The target, an Hpt domain-containing protein or one domain of it, had this sequence: MRNEQNSKIIDYSSALERVGGDESFLKELIDLYIEDFGEKFVQLQKAVEQENLDQVKEIGHSLKGSSGNLSLPSLQEASYQMEMAGKEKNIEKAKKALTLLDQEFRQLNEFLLKNN

The starting binder, a nanobody of 122 residues, had this sequence: QVQLQESGGGLVQAGGSLRLSCAASGRTSSLFLMGWFRQAPGKEREFVAAVYLKIGFPYNADSVKGRFTISRDNAKNTVSLQMNSLKPEDTAVYYCAARPRGQSFFGGFDYWGQGTQVTVSS

Computed backbone of the complex, before any changes:
């Protein structure tokens, strides 16, 4: 049981409040987030490979927003680091942020899959 | 309503390989996640592997990481579990499971197959 680590992965009470207590709707939003992240992560991999730092910034910004809306603090922070790498035109920071995003997304999914 | 049918179980010697398959039928268009669980006699059911069907992201339990690979074929509504380097500890009934979008939260699965026996002999 990892309640404090779990709240860094997802602050569930905050996320549920944001949807007015509608747990079914929250579950749908989490599923949509997972799909969106997967698609954007592929775009980020390509953008980092191509050193397209404007795209790195924009995708990082988008993921930061969606992570925050669902109260996903670790993913929000990792997305912020990606956005900043793009703003700073820092490809090495973007590579590190890509690794961090992968790690945090994997932790979210492991949490969701193991708590069945 | 979704039906799941496993296949590919059997008897294999330690170090060997098996490939399990799970076909989904019925109202499959809403399926979001499919995976495999296993249960050895006298033990609780445990997670083995899962894959998000649209994005293809797979996840494995630590106990099978590096040995088992889950994959999906959306055209056939099928997921497969390639099991390599099998150990006697992998002996269990393996269940296919599926979750539609928005049904269960935190890894819950709504649909289950009947199971297929995998026996790994020393």
């Amino acid at each position: 049981m990892r309640n404090e680590q779990n709240s860094k992965i997802i602050d569930y009470s905050s996320a549920l409040e944001r949807v007015g207590g509608d747990e079914s709707f929250l579950k749908e939003l989490i599923d949509l987030y997972i799909e969106d992240f997967g698609e954007k992560f592929v775009q980020l991999q390509k953008a980092v490979e191509q050193e397209n730092l404007d795209q790195v910034k924009e995708i990082g910004h988008s993921l930061k927003g969606s992570s925050g809306n669902l109260s996903l603090p670790s993913l929000q922070e990792a997305s912020y680091q990606m956005e900043m790498a793009g703003k700073e035109k820092n490809i090495e920071k973007a590579k590190k942020a890509l690794t961090l995003l992968d790690q945090e997304f994997r932790q979210l999914n492991e949490f969701l899959l193991k708590n069945n | 309503q979704v039906q799941l049918q496993e296949s590919g179980g059997g008897l294999v010697q330690a170090g060997g390989s098996l490939r399990l398959s799970c076909a989904a039928s019925g109202r499959t268009s809403s399926l979001f996640l499919m995976g495999w669980f296993r249960q050895a006699p006298g033990k609780e059911r445990e997670f083995v592997a899962a894959v998000y069907l649209k994005i293809g992201f797979p996840y494995n339990a630590d106990s099978v990481k590096g040995r088992f690979t889950i994959s999906r074929d959306n055209a056939k509504n099928t997921v497969s579990l390639q099991m390599n380097s099998l150990k006697p500890e992998d002996t269990a009934v393996y269940y296919c499971a599926a979750r539609p979008r928005g049904q269960s939260f935190f890894g819950g699965f709504d649909y289950w197959g009947q199971g297929t026996q995998v026996t790994v002999s020393s």

The site was a largely helical surface. It offered an acidic strip (Asp31, Glu35 and Glu39) beside hydrophobic residues such as Ile34, Phe105, Leu112 and Leu113. The nanobody approached it with its three variable loops and part of its framework. CDR1 lay against target Asp31, Ile34 and Glu35, CDR2 covered the region around Gly38 and Asn109, and CDR3 reached toward Lys27 and Leu112.

Residues are numbered sequentially along each chain, not by an antibody scheme. All structures and binding effects described here were computed rather than measured.

## Mutant 1: positions 52, 57 and 106

Binder tyrosine 52 was changed to isoleucine and phenylalanine 57 to tyrosine in CDR2, and phenylalanine 106 to isoleucine in CDR3. Tyr52 had touched target Ile34 and hydrogen-bonded to Asn109. Phe57 had rested on target Gly38 and Phe105, and Phe106 on Ile10, Tyr12, Phe111 and Leu112.

The complex was predicted to be far tighter than the starting one, and this mutant became the current lead. Ile52 only grazed the target, Tyr57 met target Phe105 and Asn109, and Ile106 moved to Leu113 and Asn116. Several polar contacts disappeared, so the contacts did not readily explain the gain.

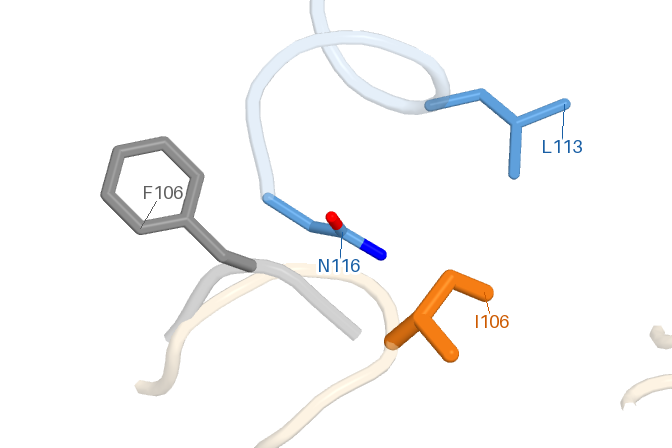
Binder phenylalanine 106 to isoleucine, with the old binder overlaid on the new pose: old side chain gray, new orange, and target Leu113 and Asn116 blue. Throughout, dashed lines are the polar contacts of just the one model drawn; only those that persist from model to model count as bonds in the text.

## Mutant 2: positions 54 and 103

Binder lysine 54 was changed to glutamine and glutamine 103 to glutamate. Lys54, in CDR2, had leaned on target Glu35 and formed a salt bridge with Glu39. Gln103, in CDR3, had only brushed target Lys27 and Asp31.

Predicted binding was far worse than that of the current lead, and no reliable pose emerged. Both mutations made the binder more negative near the acidic strip, which probably weakened the attraction.

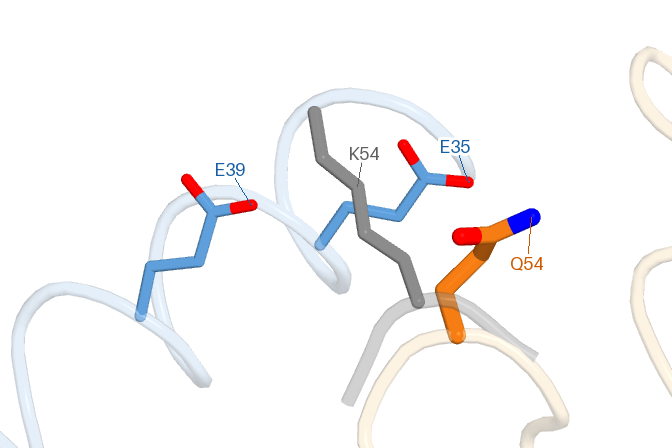
Binder lysine 54 to glutamine, beside target Glu35 and Glu39.

## Mutant 3: positions 55, 103 and 105

Binder isoleucine 55 was changed to serine in CDR2, with glutamine 103 to serine and phenylalanine 105 to glutamate in CDR3. Ile55 had contacted target Ile34, Glu35, Gly38 and Phe105, while Gln103 made little contact. The binder's own Phe105 had lain against target Leu112, Leu113 and Asn116.

Together the mutations were predicted to benefit binding, and they were carried forward. The pose shifted: Ser55 settled on target Gly38 and Glu39, binder Ile52 gained target Glu35 and Phe105, and binder Tyr57 gained target Phe37. Ser103 and Glu105 hardly touched the target. The smaller residue at 55 may have let CDR2 seat more closely.

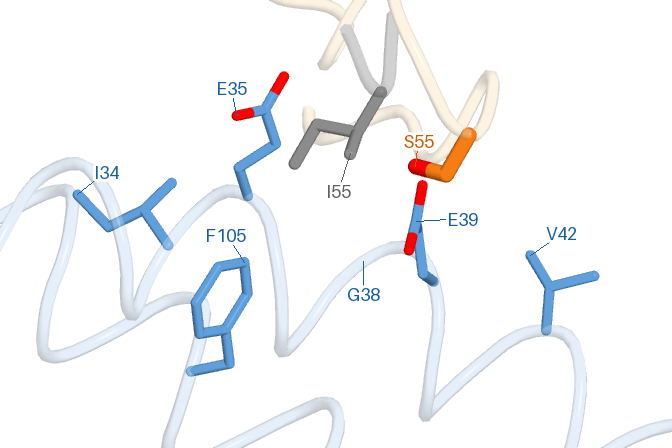
Binder isoleucine 55 to serine, near target Ile34, Glu35, Gly38, Glu39 and Phe105.

## Mutant 4: position 58

Binder proline 58 was changed to serine. This CDR2 residue had made no lasting contact with the target.

The mutant was predicted to bind more tightly and became the current lead. Ser58 made no lasting contact either, so the effect was presumably indirect. Proline restricts the backbone, and removing it may have helped the neighboring Tyr57 and Tyr59 to settle.

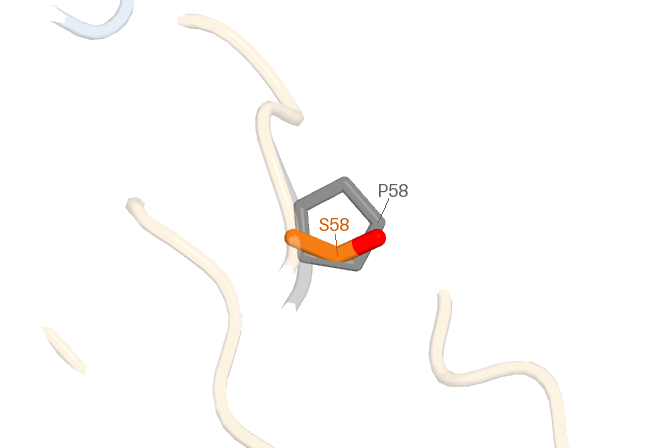
Binder proline 58 to serine, with no target residue close enough to draw.

## Mutant 5: positions 55 and 59

In CDR2, serine 55 was changed to threonine and tyrosine 59 to serine. Ser55 had sat on target Gly38 and Glu39, and Tyr59 on Asn109.

Computed binding was far worse than that of the current lead, with no dependable pose. Threonine's extra methyl group may have crowded the helix, the lost ring may have left a gap, or both.

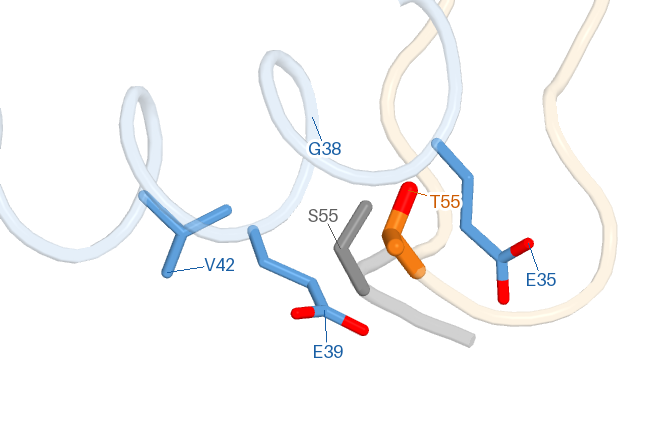
Binder serine 55 to threonine, near target Glu35, Gly38, Glu39 and Val42.

## Mutant 6: positions 55, 105 and 106

Binder serine 55 was changed to threonine, glutamate 105 to asparagine and isoleucine 106 to phenylalanine. In the current lead, Ser55 touched target Gly38 and Glu39, and Glu105 touched Asn116. Ile106 lay against target Lys27, Ile30 and Leu112, with a backbone hydrogen bond to Asn116.

The combination was predicted to be highly detrimental. Thr55 kept its partners, Asn105 made little contact, and Phe106 added target Tyr12 and Leu26, but binder Lys54 lost its packing against target Glu39. A broader contact at 106 evidently did not guarantee a better fit overall.

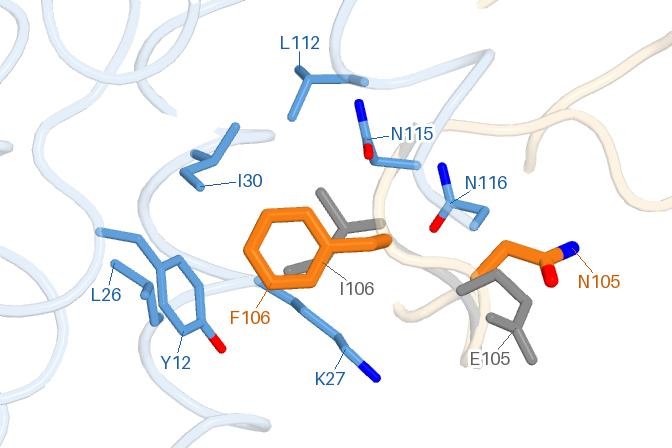
Binder isoleucine 106 to phenylalanine and glutamate 105 to asparagine, near target Tyr12, Leu26, Lys27, Ile30, Leu112 and Asn116.

## Mutant 7: position 108

In CDR3, glycine 108 was changed to lysine. The glycine had only skimmed target Asn116.

The modelled complex was about as tight as that of the current lead, which stayed in place. Lys108 also just skimmed Asn116, suggesting that a long side chain found room here but no partner.

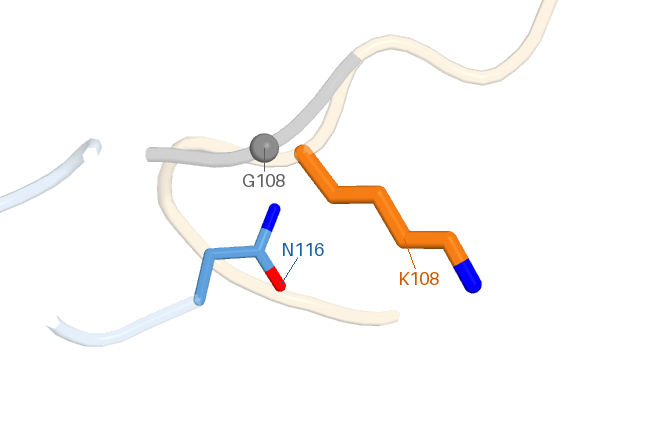
Binder glycine 108 to lysine, beside target Asn116.

## Mutant 8: position 55

Binder serine 55, which had rested on target Gly38 and Glu39, was changed to asparagine.

Predicted binding was far worse than that of the current lead. Asn55 added a hydrogen bond to the backbone of target Glu35, but binder Phe32 lost its packing against target Glu35, and binder Lys54 against target Glu39. A glycine in a helix allows a close approach, and the larger side chain probably propped the surfaces apart. Crowding would also fit both threonine mutants.

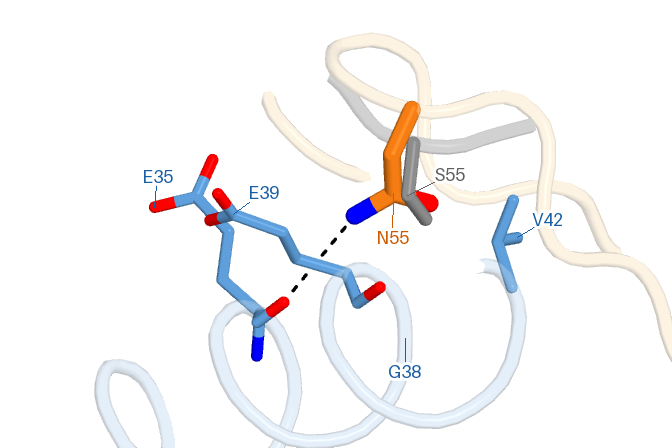
Binder serine 55 to asparagine, near target Glu35, Gly38, Glu39 and Val42.

## Mutant 9: positions 32, 105 and 109

Binder phenylalanine 32 was changed to proline in CDR1, with glutamate 105 to aspartate and phenylalanine 109 to methionine in CDR3. Phe32 had covered target Asp31, Ile34 and Glu35. Glu105 had touched target Asn116, and Phe109 target Leu113.

These mutations were predicted to harm binding severely. Pro32 retained only Glu35, Asp105 made almost no contact, and Met109 stayed on Leu113. Losing the aromatic cover at 32 was a plausible cause, though it was not tested alone.

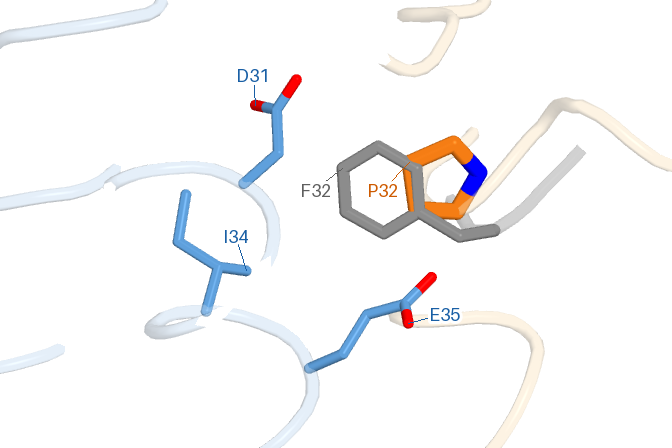
Binder phenylalanine 32 to proline, beside target Asp31, Ile34 and Glu35.

## Mutant 10: positions 54, 57 and 106

Binder lysine 54 was changed to asparagine, tyrosine 57 to isoleucine and isoleucine 106 to tyrosine. Lys54 had contacted target Glu35 and Glu39, and Ile106 target Lys27, Ile30 and Leu112. Tyr57 had nestled among target Phe37, Gly38, Phe41 and Phe105, hydrogen-bonding to Asp102.

The mutant was predicted to bind far less tightly than the current lead and could not be placed with confidence. A lost charge, a lost ring and added bulk at 106 could each have contributed.

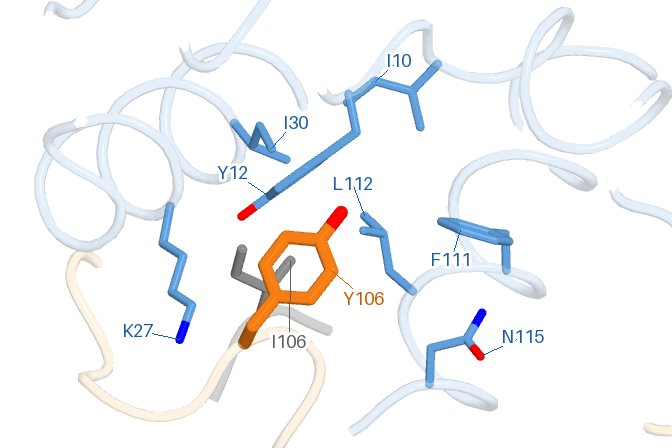
Binder isoleucine 106 to tyrosine, near target Tyr12, Lys27, Ile30, Phe111 and Leu112.

## Mutant 11: positions 57, 99 and 109

Binder tyrosine 57 was changed to lysine, arginine 99 to lysine and phenylalanine 109 to isoleucine. Tyr57 had occupied the target's phenylalanine cluster. In CDR3, Arg99 had formed a salt bridge with target Asp31, and Phe109 had touched Leu113.

Modelled binding was worse than that of the current lead. Lys57 formed a salt bridge with target Asp102 but lost target Phe37, and Lys99 scarcely reached Asp31. Ile109 added packing and a backbone hydrogen bond to target Asn116. The gains apparently did not repay the losses.

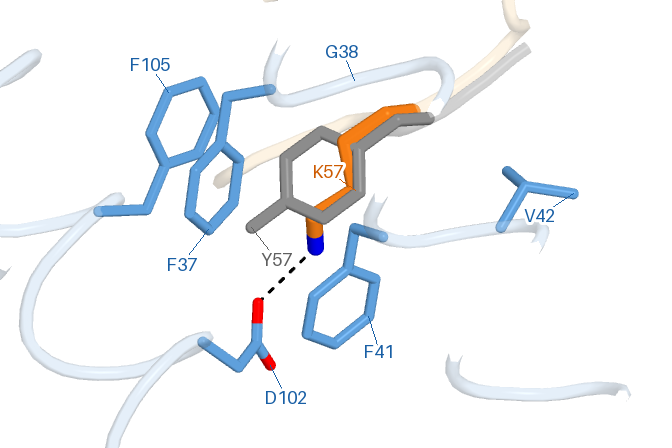
Binder tyrosine 57 to lysine, among target Phe37, Gly38, Phe41, Asp102 and Phe105.

## Mutant 12: positions 57, 100 and 107

Binder tyrosine 57 was changed to arginine, proline 100 to glutamate and glycine 107 to serine. Tyr57 had sat in the aromatic cluster. In CDR3, Pro100 had lightly touched target Asp31, and Gly107 target Leu112, Leu113 and Asn116.

The set was predicted to be strongly detrimental and gave no trustworthy pose. Arginine may have suited the cluster poorly, Glu100 may have repelled target Asp31, or CDR3 may have changed shape.

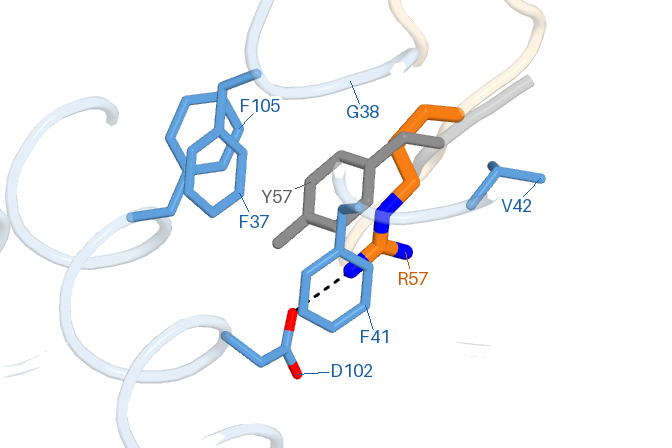
Binder tyrosine 57 to arginine, among target Phe37, Gly38, Phe41, Asp102 and Phe105.

## Mutant 13: positions 57, 101 and 104

Binder tyrosine 57 was changed to phenylalanine, with arginine 101 to tyrosine and serine 104 to tyrosine in CDR3. Tyr57 had hydrogen-bonded to target Asp102, Arg101 had formed a salt bridge with Glu35, and the Ser104 backbone had bonded to Lys27.

The complex was predicted to be far weaker than that of the current lead. Phe57 kept the aromatic packing but lacked the hydroxyl for Asp102. Tyr101 replaced the salt bridge with a hydrogen bond and packing, and Tyr104 kept the backbone bond. The lost hydroxyl, the lost charge or both probably mattered.

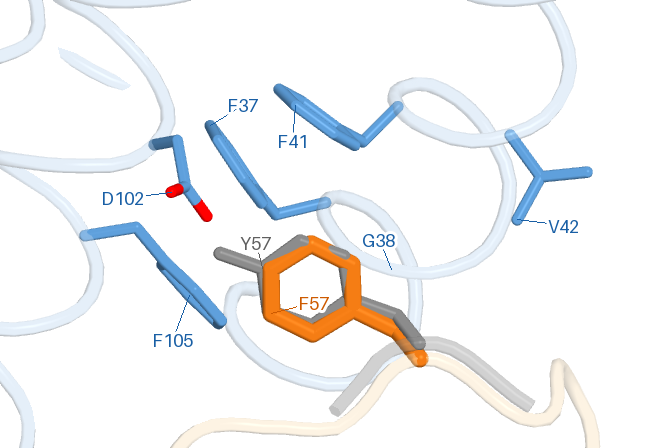
Binder tyrosine 57 to phenylalanine, among target Phe37, Gly38, Phe41, Asp102 and Phe105.

## Mutant 14: positions 105 and 106

Binder glutamate 105 was changed to proline and isoleucine 106 to leucine. Both had contacted target Asn116, and Ile106 also Lys27, Ile30 and Leu112.

Predicted binding was on par with that of the current lead, which was retained. Both new residues kept the old packing, and binder Gly107 took over the backbone hydrogen bond to target Asn116. Leucine seemed an adequate substitute for its isomer.

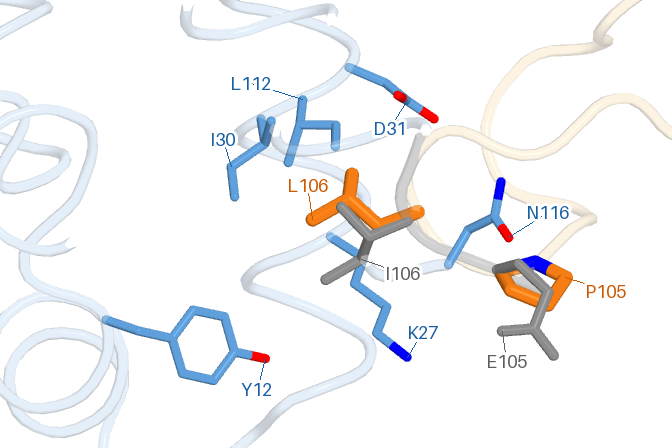
Binder isoleucine 106 to leucine and glutamate 105 to proline, near target Lys27, Ile30, Leu112 and Asn116.

## Mutant 15: position 103

Binder serine 103, which had only grazed target Lys27, was changed back to glutamine.

The mutation was predicted to be neutral and was not kept. Gln103 remained at the fringe, although binder Gly102 gained a backbone hydrogen bond to target Asp31. Serine here had probably contributed little to mutant 3.

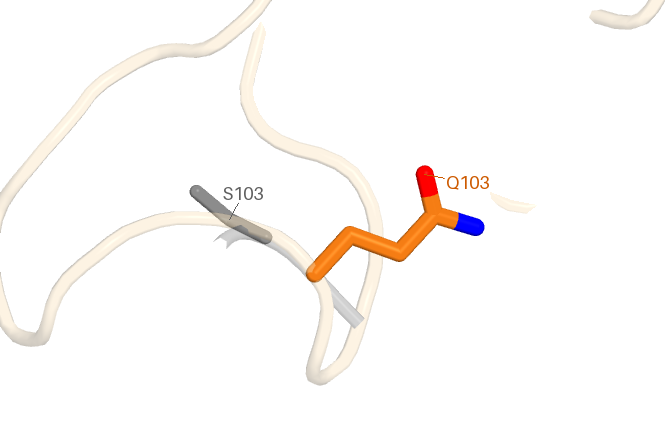
Binder serine 103 to glutamine, with no target residue close enough to draw.

## Mutant 16: positions 54, 59 and 101

Binder lysine 54 was changed to asparagine, tyrosine 59 to serine and arginine 101 to histidine. Lys54 had touched target Glu35 and Glu39, Tyr59 had touched Asn109, and Arg101 had paired with Glu35.

The mutant was predicted to bind far less tightly than the current lead. Asn54 kept only Glu35, Ser59 had no lasting contact, and His101 offered a hydrogen bond in place of the salt bridge. Shorter reach and less positive charge were likely reasons.

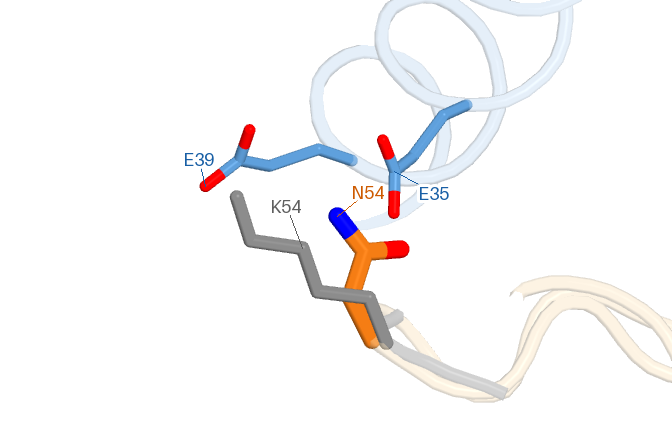
Binder lysine 54 to asparagine, beside target Glu35 and Glu39.

## Mutant 17: positions 108 and 109

Binder glycine 108 was changed to lysine and phenylalanine 109 to methionine. Gly108 had brushed target Asn116, and Phe109 had rested on Leu113.

Predicted binding was better than that of the current lead, and both mutations were kept. Lys108 remained peripheral, while Met109 held target Leu113 and added packing and a backbone hydrogen bond to Asn116. In the binder's framework, Phe37 moved from target Leu113 to Asn116, and Phe47 gained target Glu110. Since Lys108 alone had been neutral, the flexible methionine probably made the difference, though it may have needed the lysine beside it.

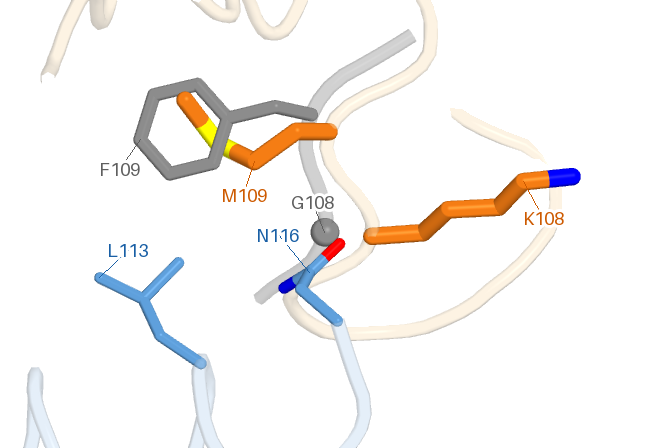
Binder phenylalanine 109 to methionine and glycine 108 to lysine, beside target Leu113 and Asn116.

## What the predictions favored

Mutant 17 was the best design overall, predicted to bind far better than the starting nanobody. It carried Ile52, Ser55, Tyr57, Ser58, Ser103, Glu105, Ile106, Lys108 and Met109.

Its sequence was: QVQLQESGGGLVQAGGSLRLSCAASGRTSSLFLMGWFRQAPGKEREFVAAVILKSGYSYNADSVKGRFTISRDNAKNTVSLQMNSLKPEDTAVYYCAARPRGSSEIGKMDYWGQGTQVTVSS

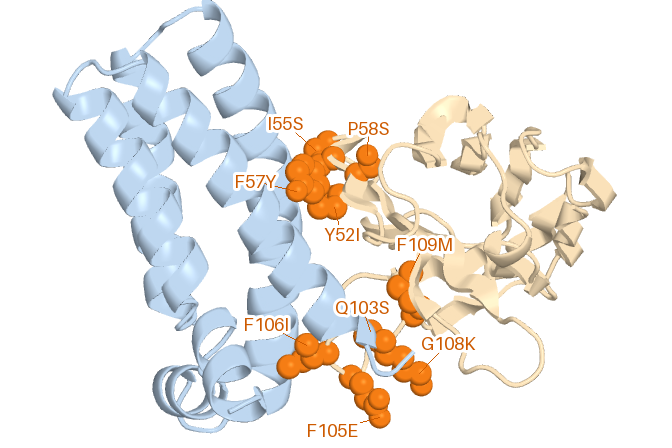
The whole final complex, with the target pale blue, the binder pale orange and side chains that differ from the start as orange spheres.

The predictions favored long, positive side chains along the target's acidic strip: binder Lys54 against Glu39, Arg99 against Asp31 and Arg101 against Glu35. Every mutant that replaced one fared worse, although always alongside other mutations. Beside these charges, binder Phe32 and Ile52 gave hydrophobic cover to target Ile34.

In CDR2, the clearest preferences, each supported by a single mutation, were for a small serine at 55, facing target Gly38, and serine over proline at 58. Combined mutations also pointed to tyrosine at 57, with its ring among the target's phenylalanines and its hydroxyl at Asp102, and to a large aromatic residue at 59, over target Asn109.

In CDR3, the predictions favored isoleucine or leucine at 106, against target Lys27 and Ile30, and methionine at 109, accompanied by Lys108, against target Leu113 and Asn116. Binder positions 103, 105 and 108 tolerated some variety. The changes to avoid were added bulk at 55, loss of the rings at 32, 57 and 59, and loss of positive charge facing the acidic strip, even when the replacement offered a new hydrogen bond or salt bridge.